Researcher: The target is an RNA-binding S4 domain-containing protein from Sphingomonadales.

Its sequence is: MSSGGSGESQRVDKFLWFSRLTKTRGEAQALAESRRLRIDGRVVSRPSALVRPGSVLAFTRFGKVRIVRVDILPTRRGSATDSQLLYSDLTQD

The starting binder is: ENEDDDSGGELVTSPGARRAMMRRMLRIMEKYEYDHRIFNRMTRYFVRFRETGNFKFFERLMAL

A model of the two together, with the target as the first chain:
């Protein structure tokens, strides 16, 4: 059931997993709990923290910084190709 | 809709120079992952540099 137009949000653990930024949902939950994930500059500690189109996610994994902007909120974990449409990786060209 | 533009900054137009500067910014940010205030400011300057090419955002990040 739709609640309206733009303005929808999604749990960050679902977004990370659906968008293939992590390989598993457990990995997404661990990242969100690690205090190394930021949403629009706010350090998160809960996997239920919300993202929206336009949210900027910054996180560090294996010593490397990734910064991505959420473009589209997915409803499921899609193909690797389709997942590239869901965000813009600002740390890559 | 105006970016954080302090007019007076020089634009970096070479794609290769932009990439090299972005890589350097990211390497510095890696050292500050646990300093949330500094890291968040660096993130903003990095994104603004990526969006605009304005050298001032590179300078501001390096000055932190």
């Amino acid at each position: 059931m739709s609640s309206g137009g733009s303005g929808e949000s999604q749990r960050v653990d679902k977004f990370l997993w659906f968008s293939r930024l992590t390989k598993t949902r457990g990995e997404a939950q661990a990242l969100a709990e690690s205090r190394r994930l930021r949403i629009d500059g706010r350090v998160v500690s809960r996997p239920s923290a919300l993202v929206r189109p336009g949210s900027v996610l910054a996180f560090t994994r294996f010593g490397k910084v990734r910064i991505v902007r959420v473009d589209i909120l997915p409803t499921r974990r899609g193909s690797a190709t389709d997942s590239q449409l869901l965000y813009s990786d600002l740390t890559q060209d | 809709e105006n970016e954080d533009d302090d007019s007076g900054g020089e634009l970096v137009t070479s794609p290769g120079a932009r990439r090299a500067m972005m890589r350097r910014m990211l390497r510095i940010m890696e050292k500050y992952e646990y300093d949330h205030r500094i890291f968040n400011r660096m993130t903003r300057y990095f994104v603004r540099f990526r969006e605009t090419g304005n050298f001032k955002f590179f300078e501001r990040l390096m000055a932190l």

Modeller: All the structures and outcomes here are computed predictions, and none has been checked by experiment.

Researcher: The first trial changes the binder from M to I at position 29. What happens?

Modeller: M29, in the first helix, rests against the target's V65. The variant ranks lower than the starting design and has no reliable bound pose. Isoleucine branches close to the backbone, so it may fit less easily than flexible methionine.

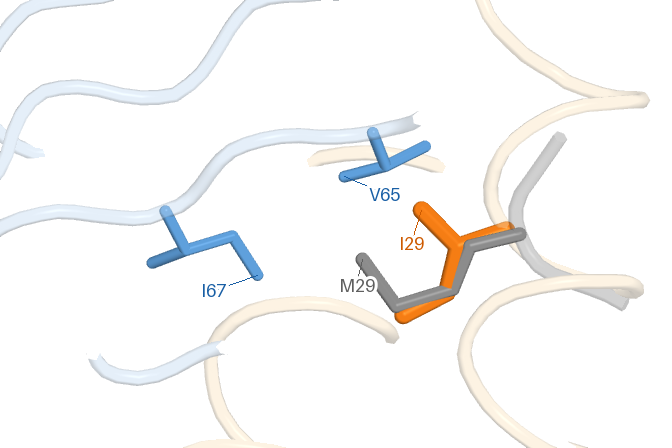
M to I at position 29 near target V65 and I67, with the old side chain in gray, the new one in orange and target residues in blue. Here and below, any dashes link polar atoms that lie close in one sampled model; the text counts only contacts that most of the models share.

Researcher: What about R to F at position 19, L to E at position 26 and E to D at position 30 together?

Modeller: All lie in the first helix. R19 touches target D93, L26 meets target V65 and T91, and E30 lies along target G63, K64 and V65. The predicted loss is large, and the binder cannot be placed with confidence. A charge beside nonpolar V65 is a plausible cause, but the changes are not separated.

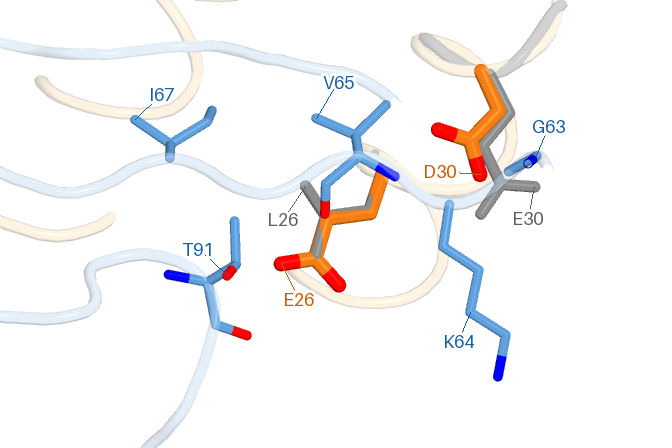
L to E at position 26 and E to D at position 30, overlaid on the earlier pose near target G63, K64, V65 and T91.

Researcher: And E to Q at position 33?

Modeller: E33, in the loop between the helices, touches target T60 and hydrogen bonds through its backbone to target R38. Predicted affinity decreases. No dependable pose emerges, though the negative charge may be useful near the target's arginines.

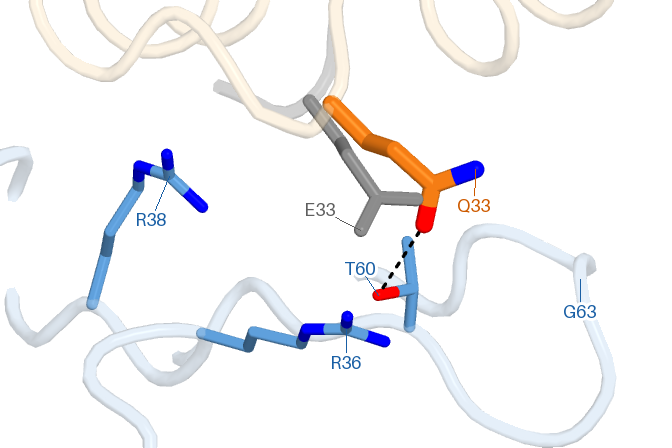
E to Q at position 33, with target R36, R38, T60 and G63.

Researcher: How does R to K at position 50 fare?

Modeller: R50, in the second helix, leans on target L90 and hydrogen bonds to the target backbone at D89, L90 and Q92. The variant ranks about level, so the starting design stays. Lysine keeps the L90 contact without those hydrogen bonds, suggesting that they add little here.

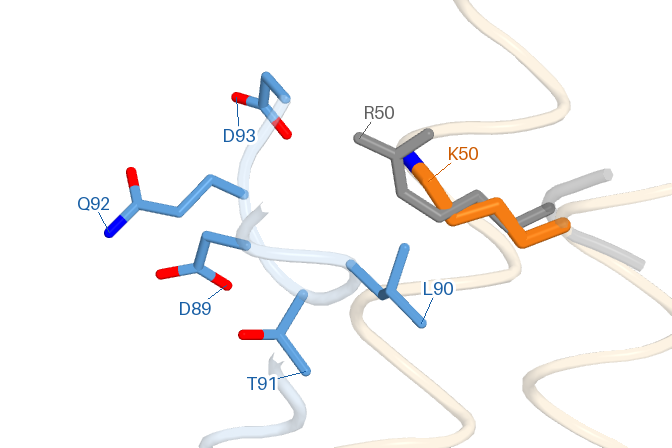
R to K at position 50, beside target residues D89 through D93.

Researcher: What of L to I at position 26, E to L at position 33 and F to Y at position 39?

Modeller: L26 contacts target V65 and T91, and E33 contacts target R38 and T60. F39, in the second helix, sits against target R38 and V65. The combination scores far below the starting design, with no trustworthy pose. Altered branching, a lost charge or an added hydroxyl could each contribute.

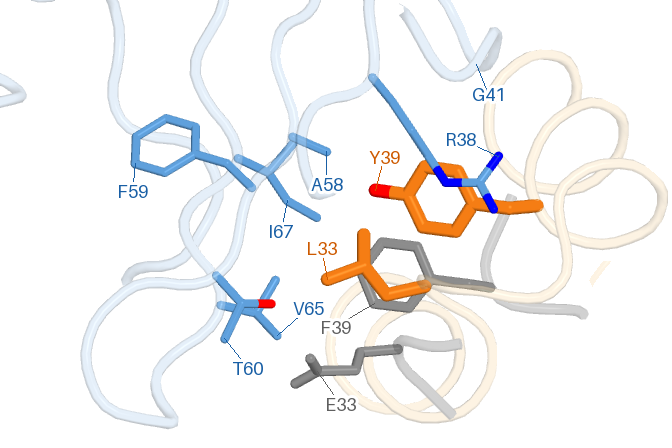
E to L at position 33 and F to Y at position 39, with target residues including R38, A58, T60 and V65.

Researcher: What does V to I at position 47 do?

Modeller: V47, in the second helix, touches target L90. Predicted affinity increases, and this becomes the best design so far. I47 still meets L90, while the binder's T43 loses contact with target I67. The extra carbon probably fills the space beside the leucine better.

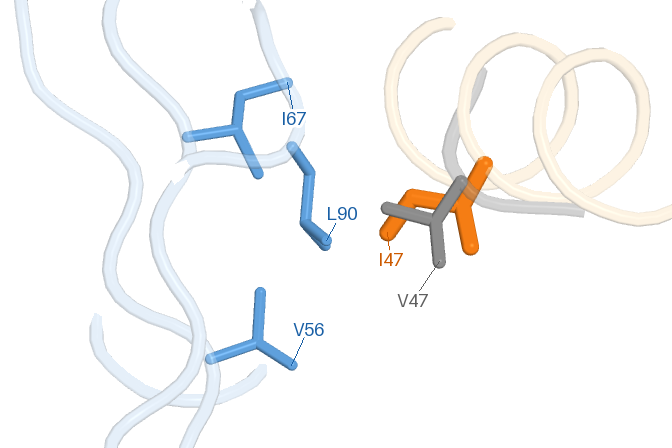
V to I at position 47, with target V56, I67 and L90.

Researcher: With I47 carried forward, what about F to W at position 46?

Modeller: F46, also in the second helix, nestles against target I67, L90 and T91. The change is expected to reduce affinity sharply. There is no reliable pose to inspect, but the larger ring system may not fit this space.

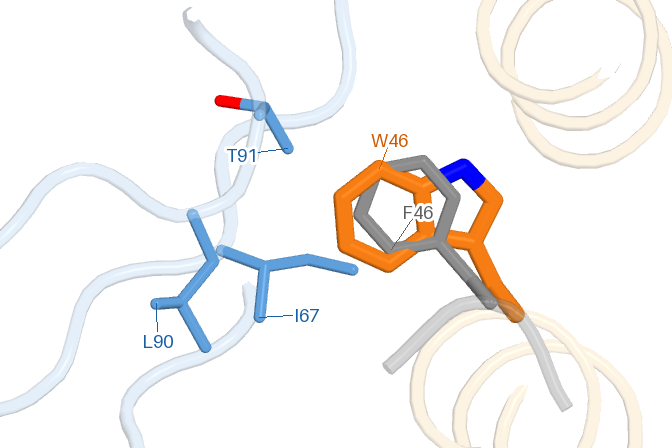
F to W at position 46, with target I67, L90 and T91.

Researcher: And H to D at position 36?

Modeller: In the best design so far, H36 sits early in the second helix against target V43. This is a predicted gain, and D36 is kept alongside I47. The aspartate forms a salt bridge with target R38. Elsewhere, binder E33 gains a salt bridge with target R36, and binder E30 loses touch with target G63. Negative charge seems to suit this arginine-rich patch.

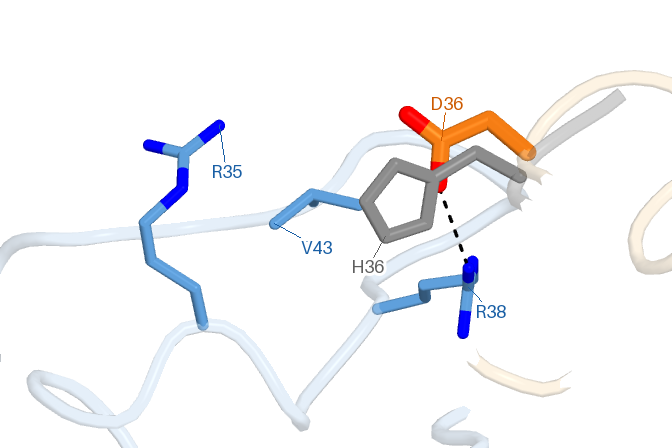
H to D at position 36, with target R35, R38 and V43.

Researcher: What comes of D to E at position 6?

Modeller: D6 is in a loop near the binder's N terminus and has no lasting contact with the target. Predicted affinity is essentially unchanged, so D6 stays. Glutamate finds no stable partner either, which probably explains the tie.

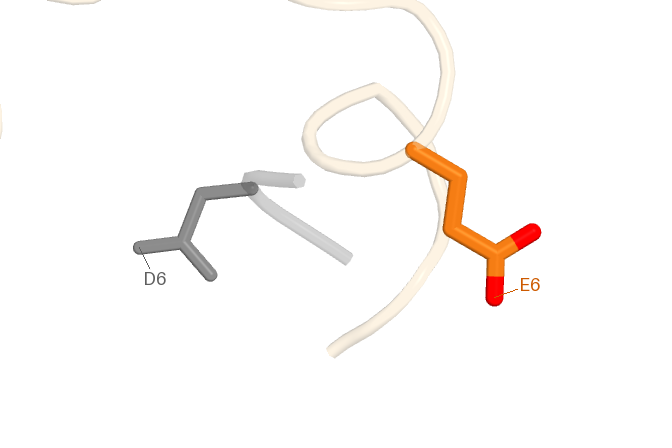
D to E at position 6, with the old binder overlaid on the new pose and no target residue near enough to draw.

Researcher: How about R to A at position 19, N to Y at position 40 and R to A at position 50?

Modeller: R19 now only grazes target D93. N40, in the second helix, touches target G41 and hydrogen bonds to its backbone. R50 contacts target L90, bonds to its backbone and forms a salt bridge with target D93. The variant ranks far lower than the best design so far, and its placement is uncertain. Tyrosine may crowd G41, and alanine at position 50 could not keep the salt bridge, but neither effect is isolated.

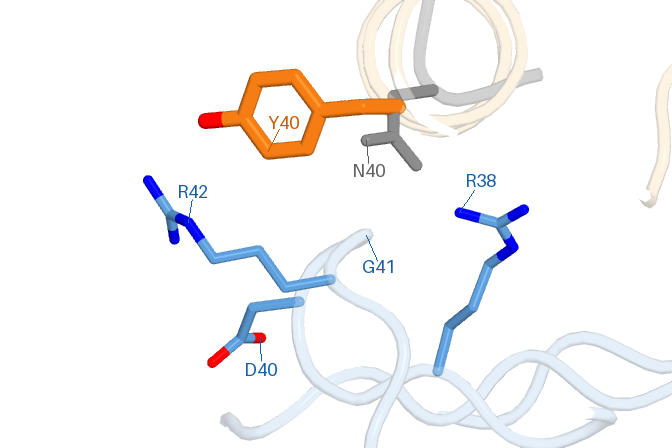
N to Y at position 40, with target R38, D40, G41 and R42.

Researcher: What happens with F to Q at position 39?

Modeller: The F39 ring lies against target R38 and V65, and replacing it brings a large predicted loss. Q39 touches R38 but no longer V65. Binder E33 loses its backbone hydrogen bond to R38 and binder R50 its salt bridge to target D93, although binder E30 gains a hydrogen bond to the V65 backbone. A polar amide is probably a poor cover for this nonpolar surface.

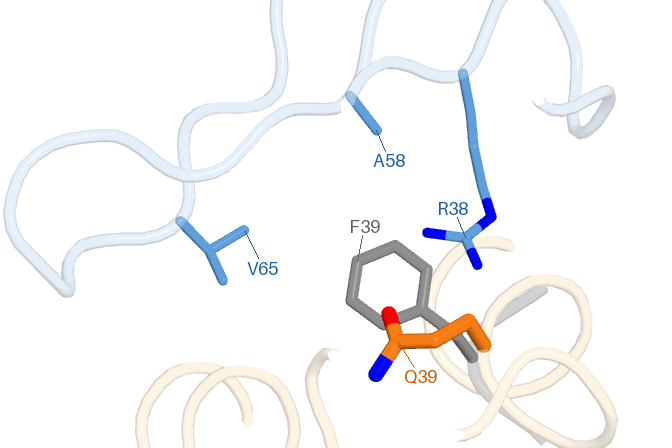
F to Q at position 39, with target R38, A58 and V65.

Researcher: And N to Q at position 40?

Modeller: N40 sits on target G41, hydrogen bonded to its backbone. The variant scores below the best design so far. Glutamine keeps the contact but loses the bond, while binder R19 settles against target D93. The longer side chain likely carries the amide out of bonding position.

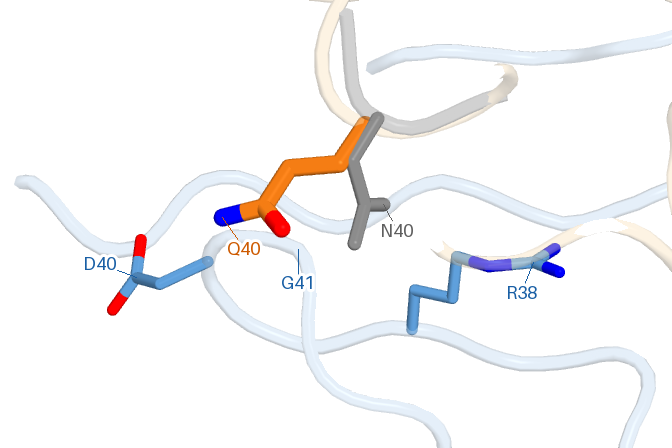
N to Q at position 40, with target R38, D40 and G41.

Researcher: What about R to K at position 27?

Modeller: R27, in the first helix, makes no persistent target contact. The two designs rank about equally, and the change is not kept. Lysine also stays unengaged and carries the same charge, so the target probably sees little difference.

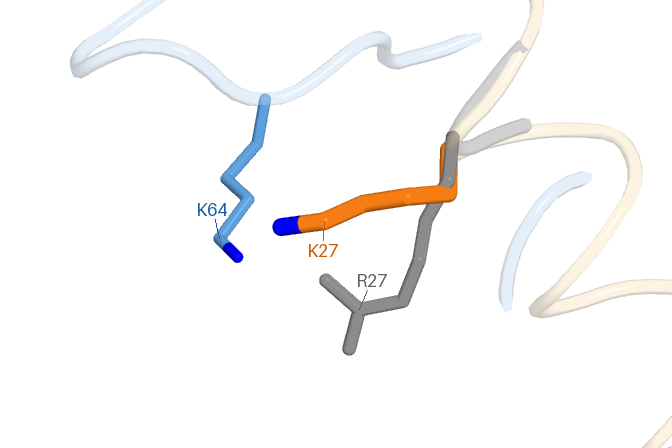
R to K at position 27, with target K64.

Researcher: How do M to L at position 22, D to F at position 36 and R to L at position 50 fare together?

Modeller: M22, in the first helix, brushes target L90 and D93. D36 pairs with target R38, while R50 pairs with D93 and touches and hydrogen bonds to L90. Predicted affinity decreases steeply, and no convincing pose is found. Nonpolar replacements cannot form the salt bridges, which may be the cause, though each change's share is unknown.

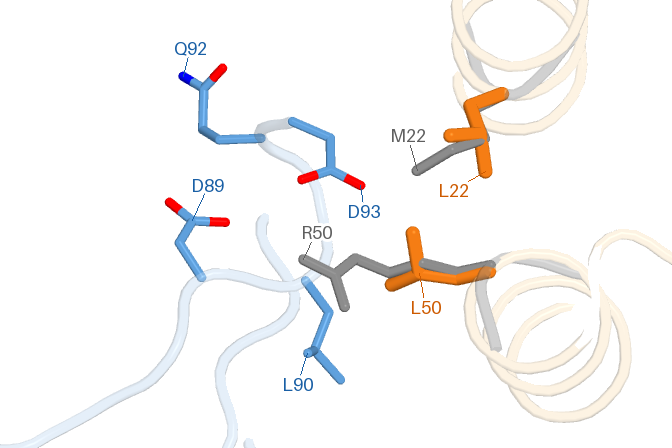
R to L at position 50 and M to L at position 22, overlaid on the earlier pose near target D89, L90, Q92 and D93.

Researcher: And R to P at position 19, E to D at position 30 and R to K at position 50?

Modeller: R19 lightly touches target D93, E30 rests on target K64 and V65, and R50 engages target L90 and D93. This ranks far lower. P19 still grazes D93, and D30 keeps only V65. K50 touches L90 and bonds to the backbone of target Q92, without the salt bridge. Binder M22 gains contact with target T91, and binder F39 with target A58. Lysine alone is neutral in the starting design, so suspicion falls on proline and aspartate, which could both destabilize the first helix.

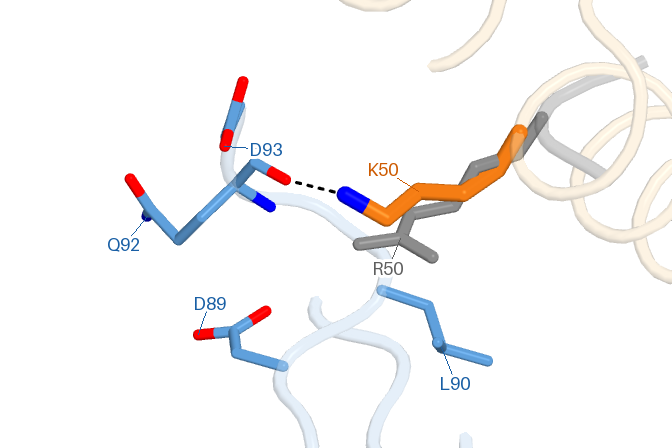
R to K at position 50, with target D89, L90, Q92 and D93.

Researcher: What does D to W at position 36 do?

Modeller: D36 makes the salt bridge to target R38. The change is expected to reduce affinity greatly. Tryptophan lies against target V43 instead, and binder E30 regains target G63. Bulk near V43 apparently cannot replace the charge pairing, in line with aspartate outranking histidine here.

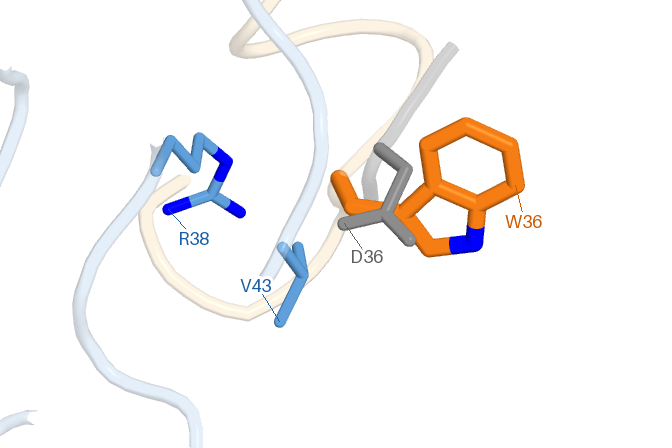
D to W at position 36, with target R38 and V43.

Researcher: And F to W at position 39?

Modeller: F39 covers target R38 and V65. The variant scores far below the best design so far. W39 keeps those contacts, and binder E30 gains a hydrogen bond to the V65 backbone, but binder E33 loses its hydrogen bonds to target R38 and T60. The bigger ring may push the neighbouring binder loop out of place.

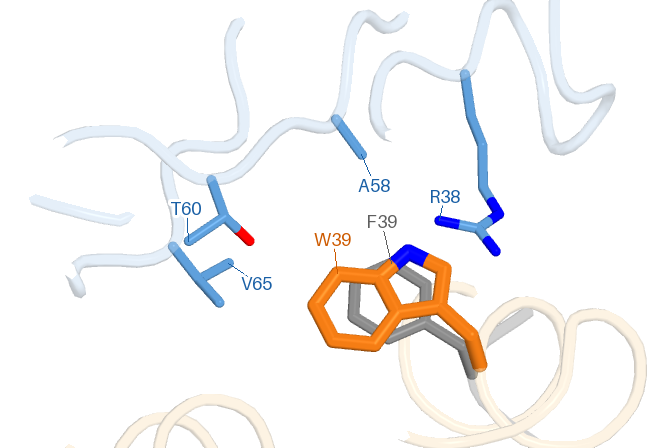
F to W at position 39, with target R38, A58, T60 and V65.

Researcher: What about S to D at position 14, F to H at position 46 and R to K at position 50?

Modeller: S14 is a loop residue with no regular target contact. F46 meets target I67, L90 and T91, and R50 engages target L90 and D93. The combination is expected to enhance affinity, and all three changes are kept.

D14 remains without a steady partner. H46 touches I67 and hydrogen bonds to the backbone of L90 and T91. K50 retains the L90 contact and D93 salt bridge and bonds to the backbone of target Q92. Binder R18 gains a salt bridge with D93, and binder M22 settles against Q92 and D93. Histidine may help by offering a compact ring that also bonds to backbone, but no single change can be credited.

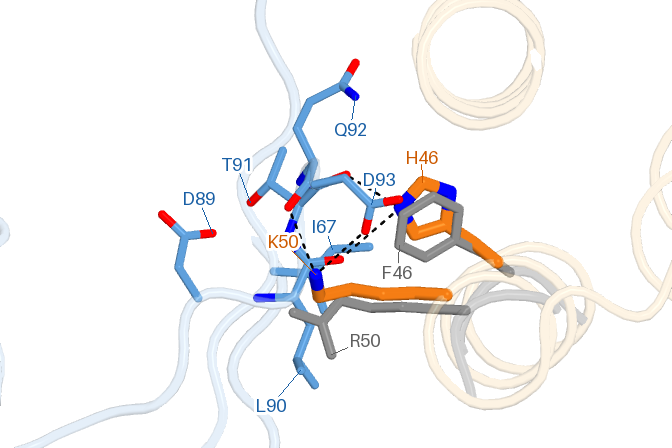
R to K at position 50 and F to H at position 46, with target I67 and D89 through D93.

Researcher: Which design is best overall?

Modeller: That one, which ranks far higher than the start and has a confidently predicted interface. It carries S to D at position 14, H to D at position 36, F to H at position 46, V to I at position 47 and R to K at position 50.

Its sequence is: ENEDDDSGGELVTDPGARRAMMRRMLRIMEKYEYDDRIFNRMTRYHIRFKETGNFKFFERLMAL

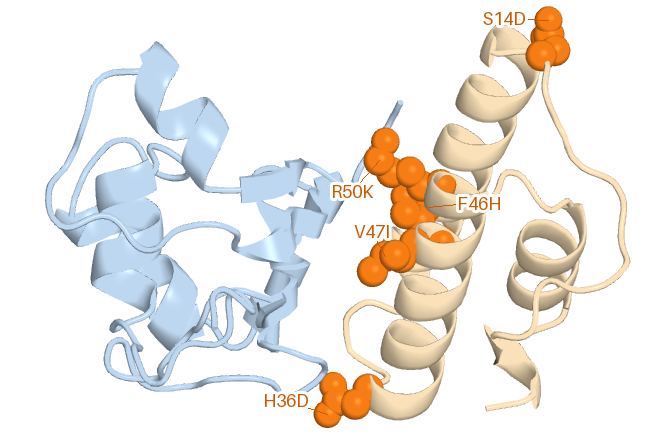
The whole final complex, with the target in pale blue, the binder in pale orange and side chains that differ from the start as orange spheres.

Researcher: So what does this target want from a binder?

Modeller: The predictions favor closely fitted nonpolar side chains over target V65, I67 and L90. Binder L26, M29 and F39 cover V65, while I47 meets I67 and L90. Facing target R36 and R38, they favor acidic residues, E33 and D36, and at position 40 a short amide that bonds to the backbone of target G41. Along target L90 to D93, the favored design has a compact, hydrogen-bonding ring at position 46 and positive charges at positions 18 and 50, though that evidence comes from combined changes.

The predictions argue against tryptophan at positions 36, 39 or 46, glutamine at 33, 39 or 40, and isoleucine at 29. Less certainly, they discourage a charge at 26, proline in the first helix, a shorter side chain at 30 and losing the charge at 50. Conservative changes at positions 6 and 27, which lack steady target contacts, make little predicted difference.